Engineer: The target is a response regulator from Acetobacteraceae, possibly just one domain of it, and the binder is a nanobody. Both are numbered sequentially along the chain.

Target: MLNGKRILVVEDEFVVSMMLEDVLTDAGAMVLGPAVSVRDALGLLDVAMLDGGVSAAVLDLRLGRENGIVVADALRKCGVPYVFTTGLGEFAELEQHEDAPVLAKPYSLRGLMQTLEKLLLDGNRFVMSPDDARQTKVPETH

Starting nanobody: QVQLQESGGGLVQAGGSLRLSCAASGSGFSIDLMGWYRQAPGKQREFVAISRDDETDIAGSVKGRFTISRDNAKNTVYLQMNSLEPEDTAVYYCNVYQDARRYWGQGTQVTVSA

Folding the sequences together gives this model.
């Protein structure tokens, strides 16, 4: 359950964004957005961080011709945990963000909800960094 | 927690072939995605291939030379690497997703000599 949580949704496909809003609202969340572009998402994030904060984000990797990497960078700066949603052919685009949690399309609503609940408890612990996390054997590029 | 065991790396001459394997083990066994990344000395780690059941994607730089496959009964993913070139020299990492969480192998060295 997501009672009292503020979830930013970044998704440019109308049917998908409406489904996400319905599911998250039924779970007790306040949906911020849905934002349909990088510009919309960044603007909404800025406003929301000044008014109530953002508990977590669901971020589509592909937003029309843009990708969501810039939004993910901003979410990380704000300390907002997030999950990418992505198609199988888009995994090459995650090379600089290989540690981010990912739901591959098609994903189940149950899988989405479980992922969000984990993010709200643990943050982006799915992101393995030598600076922030326990020792791991996954190499880091610098 | 998922444990990954990679094998099959080594030294090979240009034009040769290698087959990498990665077996996944652990409790709570539903592995959604299995794949391969590689990191050459002094470069960023790069995507090589990924598989979900019968769907696959392969990086353009190795398309036609590399093939990914998996044996779901053994929770094992394979990377068949043919027509190897010196530019394929790298540490190859197994990567899997379980419940949106990524797990990485320790890597296996592939060295392609001219």
């Amino acid at each position: 359950m997501l009672n009292g949580k503020r979830i930013l949704v970044v998704e440019d496909e109308f049917v998908v964004s409406m489904m996400l809003e319905d599911v998250l609202t039924d779970a007790g969340a306040m949906v911020l957005g849905p934002a349909v572009s990088v510009r919309d998402a960044l603007g909404l994030l800025d406003v929301a961080m000044l008014d109530g904060g953002v508990s977590a984000a669901v971020l589509d990797l592909r937003l029309g011709r843009e990708n969501g990497i810039v939004v993910a960078d901003a979410l990380r700066k704000c300390g907002v945990p997030y999950v990418f949603t992505t198609g199988l052919g888009e995994f090459a685009e995650l090379e600089q963000h290989e540690d981010a949690p990912v739901l591959a399309k098609p994903y189940s609503l149950r899988g989405l909800m479980q992922t969000l609940e984990k993010l709200l408890l643990d943050g982006n612990r799915f992101v393995m960094s030598p600076d922030d996390a326990r020792q791991t054997k996954v190499p880091e590029t610098h | 927690q998922v444990q990954l065991q990679e094998s099959g790396g080594g030294l090979v001459q240009a034009g040769g072939s290698l087959r990498l394997s990665c077996a996944a083990s652990g409790s709570g066994f539903s592995i959604d995605l299995m794949g391969w990344y590689r990191q050459a000395p002094g470069k960023q780690r790069e995507f090589v291939a990924i598989s979900r059941d019968d769907e696959t994607d392969i990086a353009g730089s190795v398309k036609g030379r590399f093939t990914i496959s998996r044996d779901n009964a053994k929770n094992t993913v394979y990377l068949q690497m043919n027509s190897l070139e010196p530019e394929d020299t790298a540490v190859y990492y197994c990567n899997v997703y379980q419940d949106a969480r990524r797990y990485w192998g320790q890597g296996t060295q592939v060295t392609v000599s001219a």

Where is the site?

Analyst: It spans the target's helical residues L88 and F91, a loop carrying E98, the V102 to A104 strand, and a helix bearing T115 and K118. All structures and binding effects here are inferred by computation, not observed.

Engineer: What does the swap R102H do in the binder's CDR3?

Analyst: It is predicted to be deleterious. R102 lies against target E98 and D99 and hydrogen-bonds to the E98 backbone. Histidine, shorter and mostly uncharged, may suit this acidic loop less, though the candidate has no reliable pose to check.

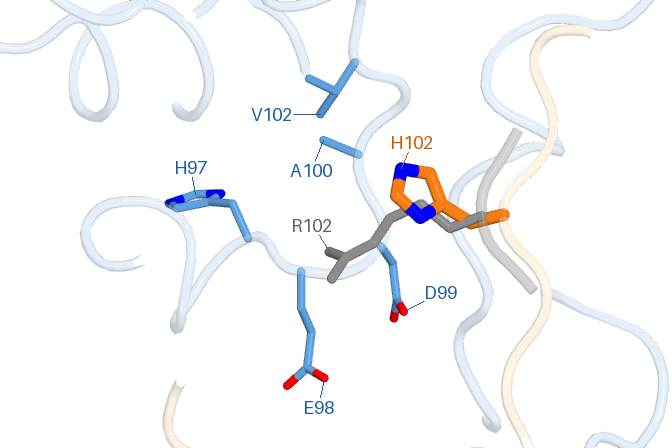
R102H, overlaid on the earlier pose near target E98 and D99, with the old side chain gray, the new one orange and target residues blue. Throughout, dashed lines are the polar contacts of just the one model drawn; some don't hold up in repeat predictions, and the text doesn't count them.

Engineer: And L33A/R52K/A100G, one swap in each CDR?

Analyst: Predicted binding is reduced. In the parent sequence, L33 touches target F91 and A104, R52 hydrogen-bonds to the backbone of A104 through P106, and the binder's A100 pairs backbones with V102. The candidate's placement is uncertain, and no single swap can be blamed.

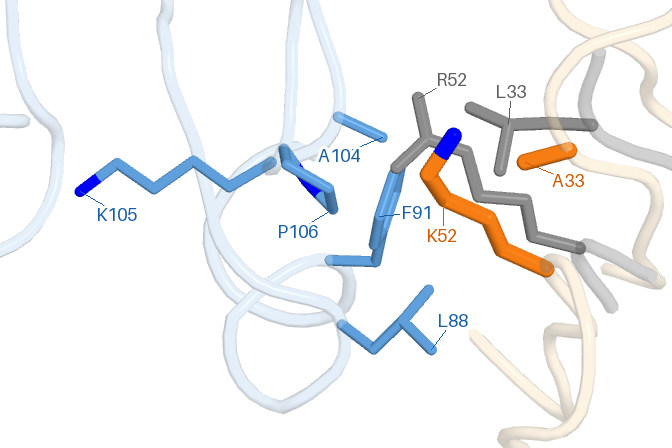
R52K and L33A with target L88, F91 and A104 to P106.

Engineer: How about R52E/Y97V?

Analyst: That pair is expected to reduce affinity. Glutamate cannot donate arginine's hydrogen bonds, and valine is much smaller than the ring resting on target F91 and V102. Either could matter, but no dependable pose emerges.

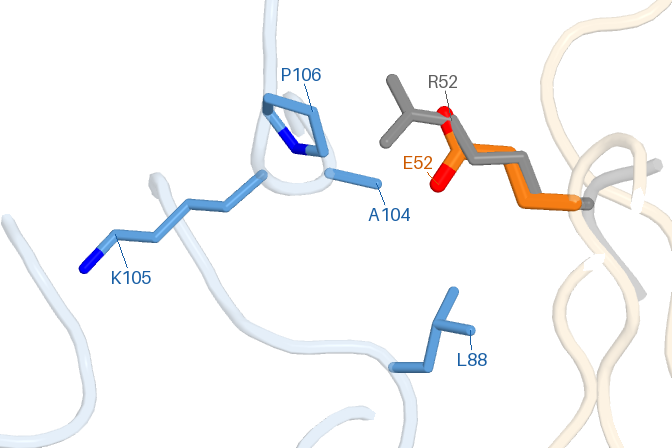
R52E beside target L88 and A104 to P106.

Engineer: T56E, in CDR2?

Analyst: It is predicted to be neutral. Both side chains only graze target L88, so there is probably little to gain or lose.

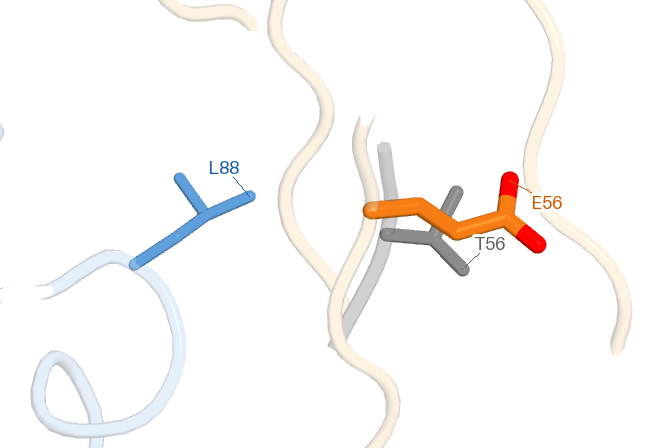
T56E near target L88.

Engineer: What about D57I/A100L?

Analyst: The combination is computed to be unfavorable. D57 meets target G89, while the binder's A100 nestles against L103 and T115. Leucine might crowd that spot, but the pose is unresolved and isoleucine could also be responsible.

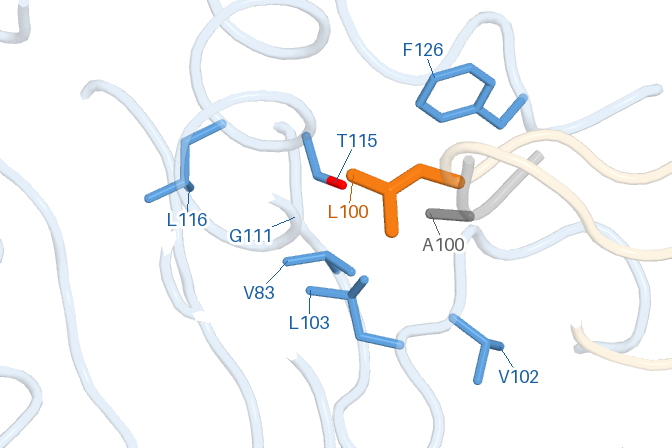
A100L, overlaid on the earlier pose among target V102, L103 and T115.

Engineer: R101Y, back in CDR3?

Analyst: Predicted binding is greatly improved. Arginine touches target F126, whereas tyrosine settles against P101 and K118. A ring plausibly fits proline and the hydrocarbon stretch of lysine better, and it removes a positive charge near K118. This becomes the parent sequence.

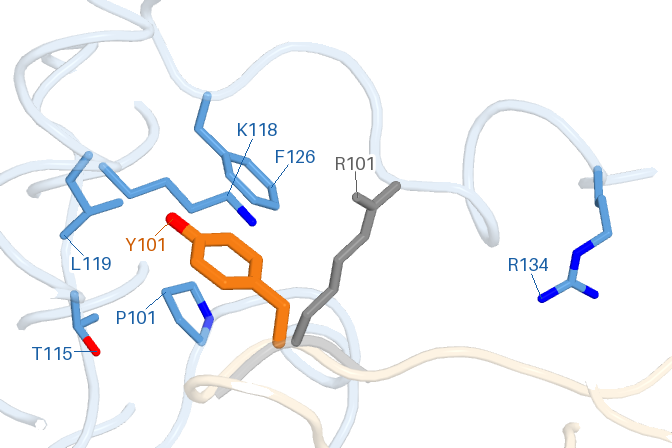
R101Y with target P101, K118 and F126.

Engineer: On that background, A100K/Y101M/R102Y?

Analyst: It is predicted to be strongly deleterious. Three consecutive binder contacts change: the alanine against the target strand, the ring on P101 and K118, and the arginine at E98. With no trustworthy pose, their effects cannot be separated.

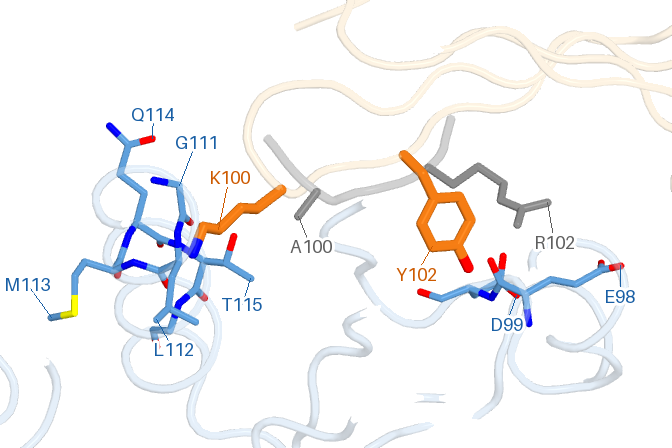
R102Y and A100K, overlaid on the earlier pose near target E98, D99 and T115.

Engineer: L33V/A100L?

Analyst: This is expected to reduce affinity sharply. Valine shortens the side chain reaching target F91 and A104, and leucine again adds bulk by L103 and T115. Crowding is only a guess, since the binder cannot be placed with confidence.

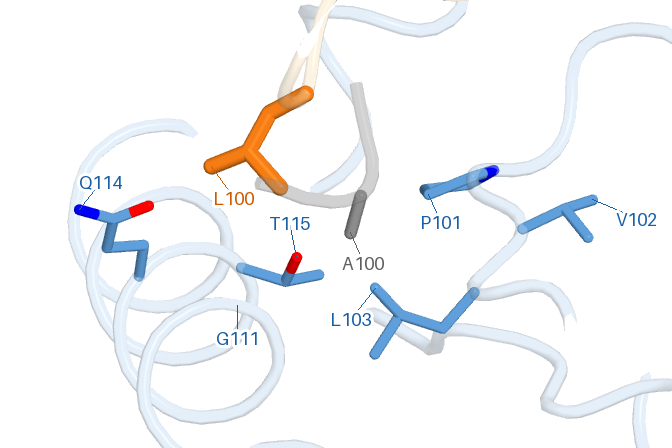
A100L near target V102, L103 and T115.

Engineer: What happens with R52K/A100G?

Analyst: Predicted binding is reduced. K52 touches target L88 and A104 but lacks arginine's hydrogen bonds. G100 keeps the backbone pairing with V102 while losing contact with L103 and T115. The pose shifts, adding hydrogen bonds to target E95, H97 and T115, which apparently do not compensate.

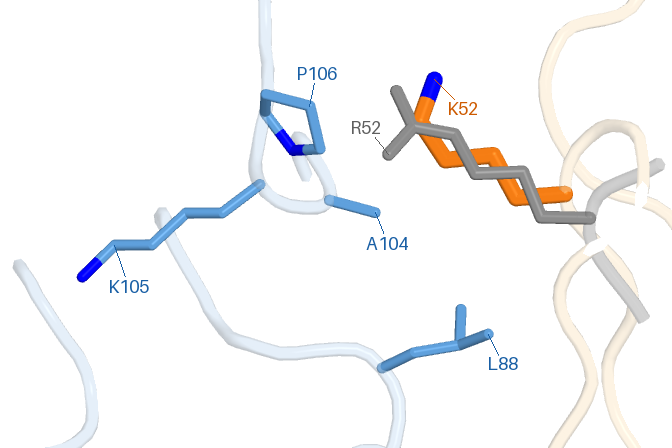
R52K with target L88 and A104 to P106.

Engineer: And T56M/R102F/Y103W?

Analyst: They are computed to be highly unfavorable. The binder's T56 and Y103 hardly reach the target, so losing R102's hold on E98 is a natural suspect. Still, the pose is unclear, and the other larger side chains could interfere.

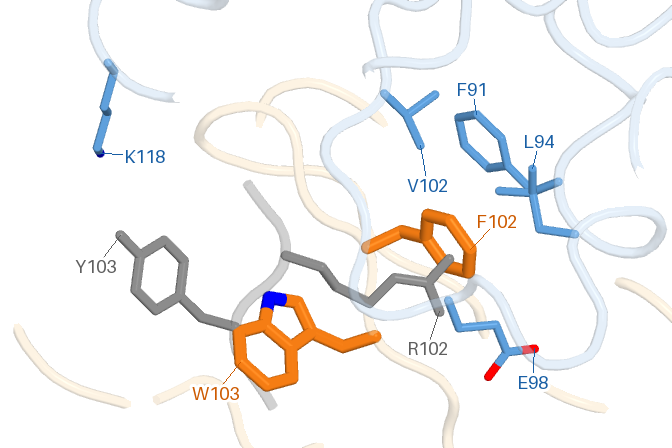
R102F and Y103W near target F91, E98 and K118.

Engineer: D99L in the binder's CDR3?

Analyst: It is predicted to be deleterious. Aspartate only brushes target T115, while leucine touches Q114, and the binder's A100 gains contact with P101 and V102. Those contacts do not explain the loss. Perhaps the negative charge helps near target K118, its salt-bridge partner in the starting design.

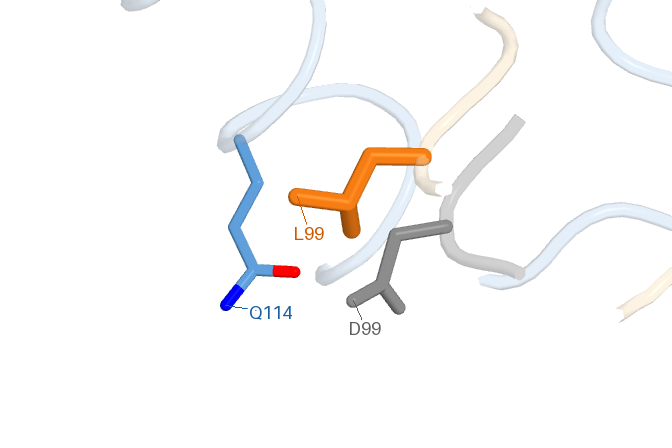
D99L beside target Q114.

Engineer: How does D57S/Y97F/Y101F fare?

Analyst: It is expected to enhance affinity, and becomes the parent sequence. S57 trades contact with target G89 for contact with L88 and a hydrogen bond to its backbone. F97 stays on F91 and V102, while F101 adds T115 and L119 to P101 and K118. Dropping the hydroxyls may suit these largely nonpolar surfaces, but no swap is tested alone. The pose also shifts, bringing binder E46 near the like-charged target E95.

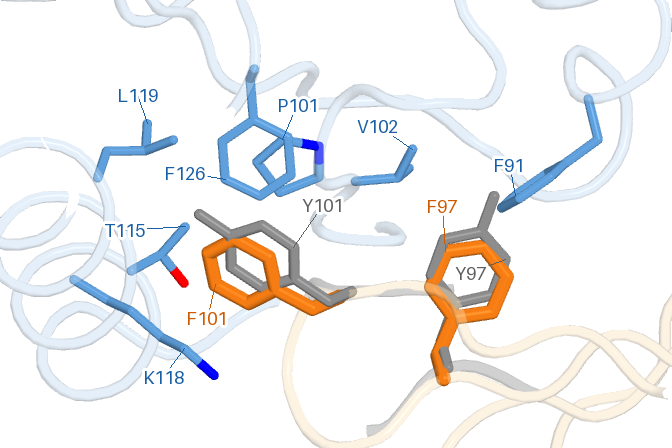
Y101F and Y97F with target F91, P101, V102, T115, K118 and L119.

Engineer: I58Y/A100G?

Analyst: Predicted binding is essentially unchanged. Neither residue at binder position 58 makes lasting contact. Glycine keeps the V102 pairing but gives up alanine's packing, while binder F101 loses T115 and Y37 loses E98. A new backbone hydrogen bond from binder D99 to T115 may offset that. The parent sequence stays.

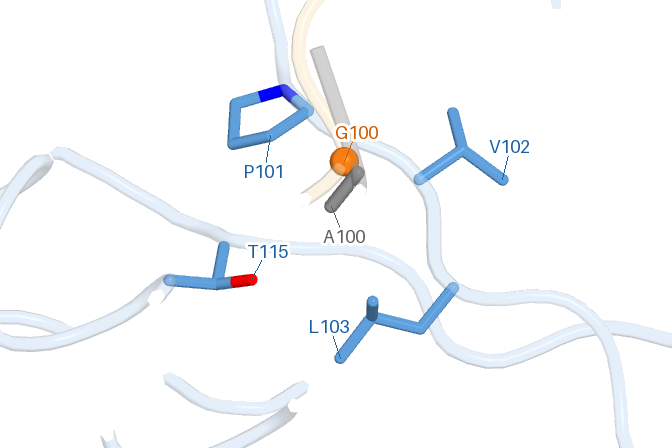
A100G beside target V102, L103 and T115.

Engineer: What about R52K/Y103V?

Analyst: This pair is predicted to be beneficial and is carried forward. Lysine again exchanges arginine's hydrogen bonds for contact with target L88, keeping A104. Binder position 103 has no persistent contact either way, and Y37 loses target E98, so the contacts don't clearly explain the gain. The earlier R52K candidates had different backgrounds and included A100G, so lysine's worth may depend on context.

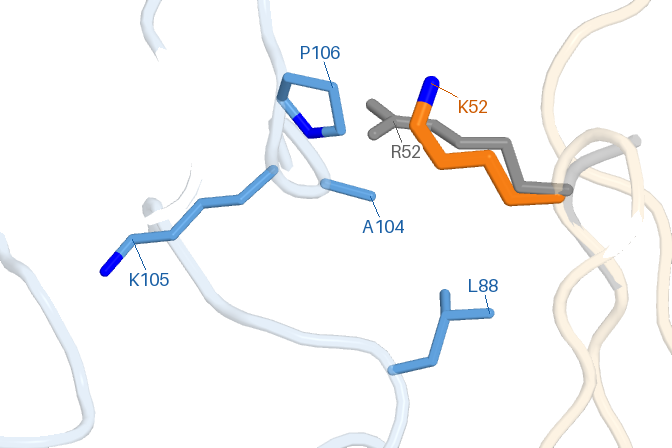
R52K, with the old binder overlaid on the new pose, near target L88 and A104 to P106.

Engineer: And F101H?

Analyst: It is computed to be unfavorable. Histidine keeps target P101 but loses T115, K118 and L119, suggesting that a smaller, more polar ring covers this patch poorly.

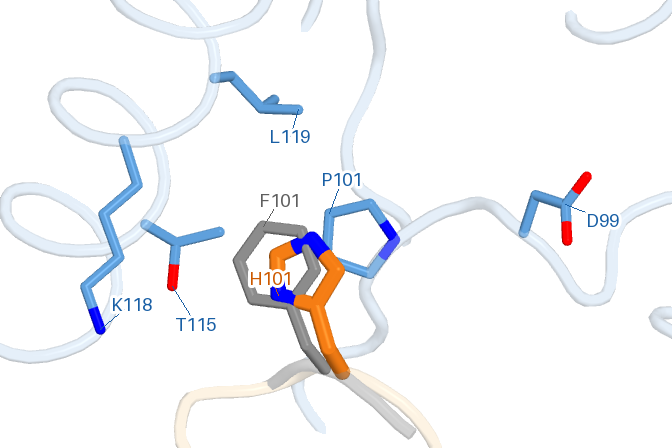
F101H with target P101, T115, K118 and L119.

Engineer: Which design comes out best overall?

Analyst: The one carrying R52K/D57S/Y97F/R101F/Y103V. Its predicted binding is greatly improved over the start, with moderate confidence in the modelled interface.

Final nanobody: QVQLQESGGGLVQAGGSLRLSCAASGSGFSIDLMGWYRQAPGKQREFVAISKDDETSIAGSVKGRFTISRDNAKNTVYLQMNSLEPEDTAVYYCNVFQDAFRVWGQGTQVTVSA

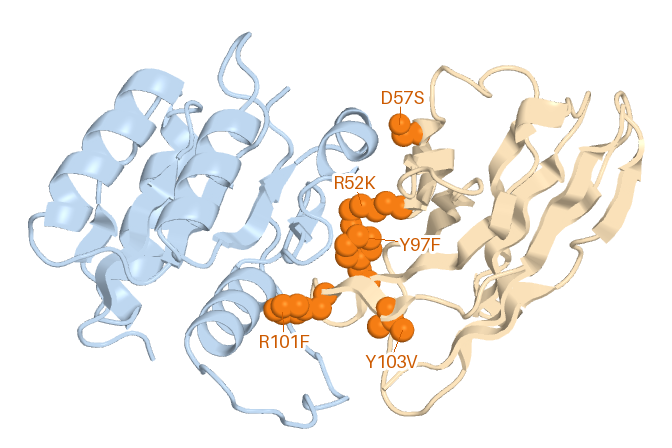
The final complex, with the target pale blue, the binder pale orange and side chains that differ from the start as orange spheres.

Engineer: So what does this target want from a binder?

Analyst: The predictions favor a largely nonpolar aromatic ring at binder position 101, covering target P101, T115, K118 and L119. They favor a small residue at 100, where the backbone pairs with V102, and arginine at 102 beside E98, which framework R45 and W104 also engage. Binder L33, F47, I50 and F97 form a hydrophobic cluster around target F91, and S57 and K52 sit against L88, though neither is tested alone.

The predictions argue against histidine at binder 101 or 102, returning arginine to 101, and leucine in place of D99. Bulk at 100 and trimming at 33 or 97 also look risky, although that evidence comes only from combined swaps.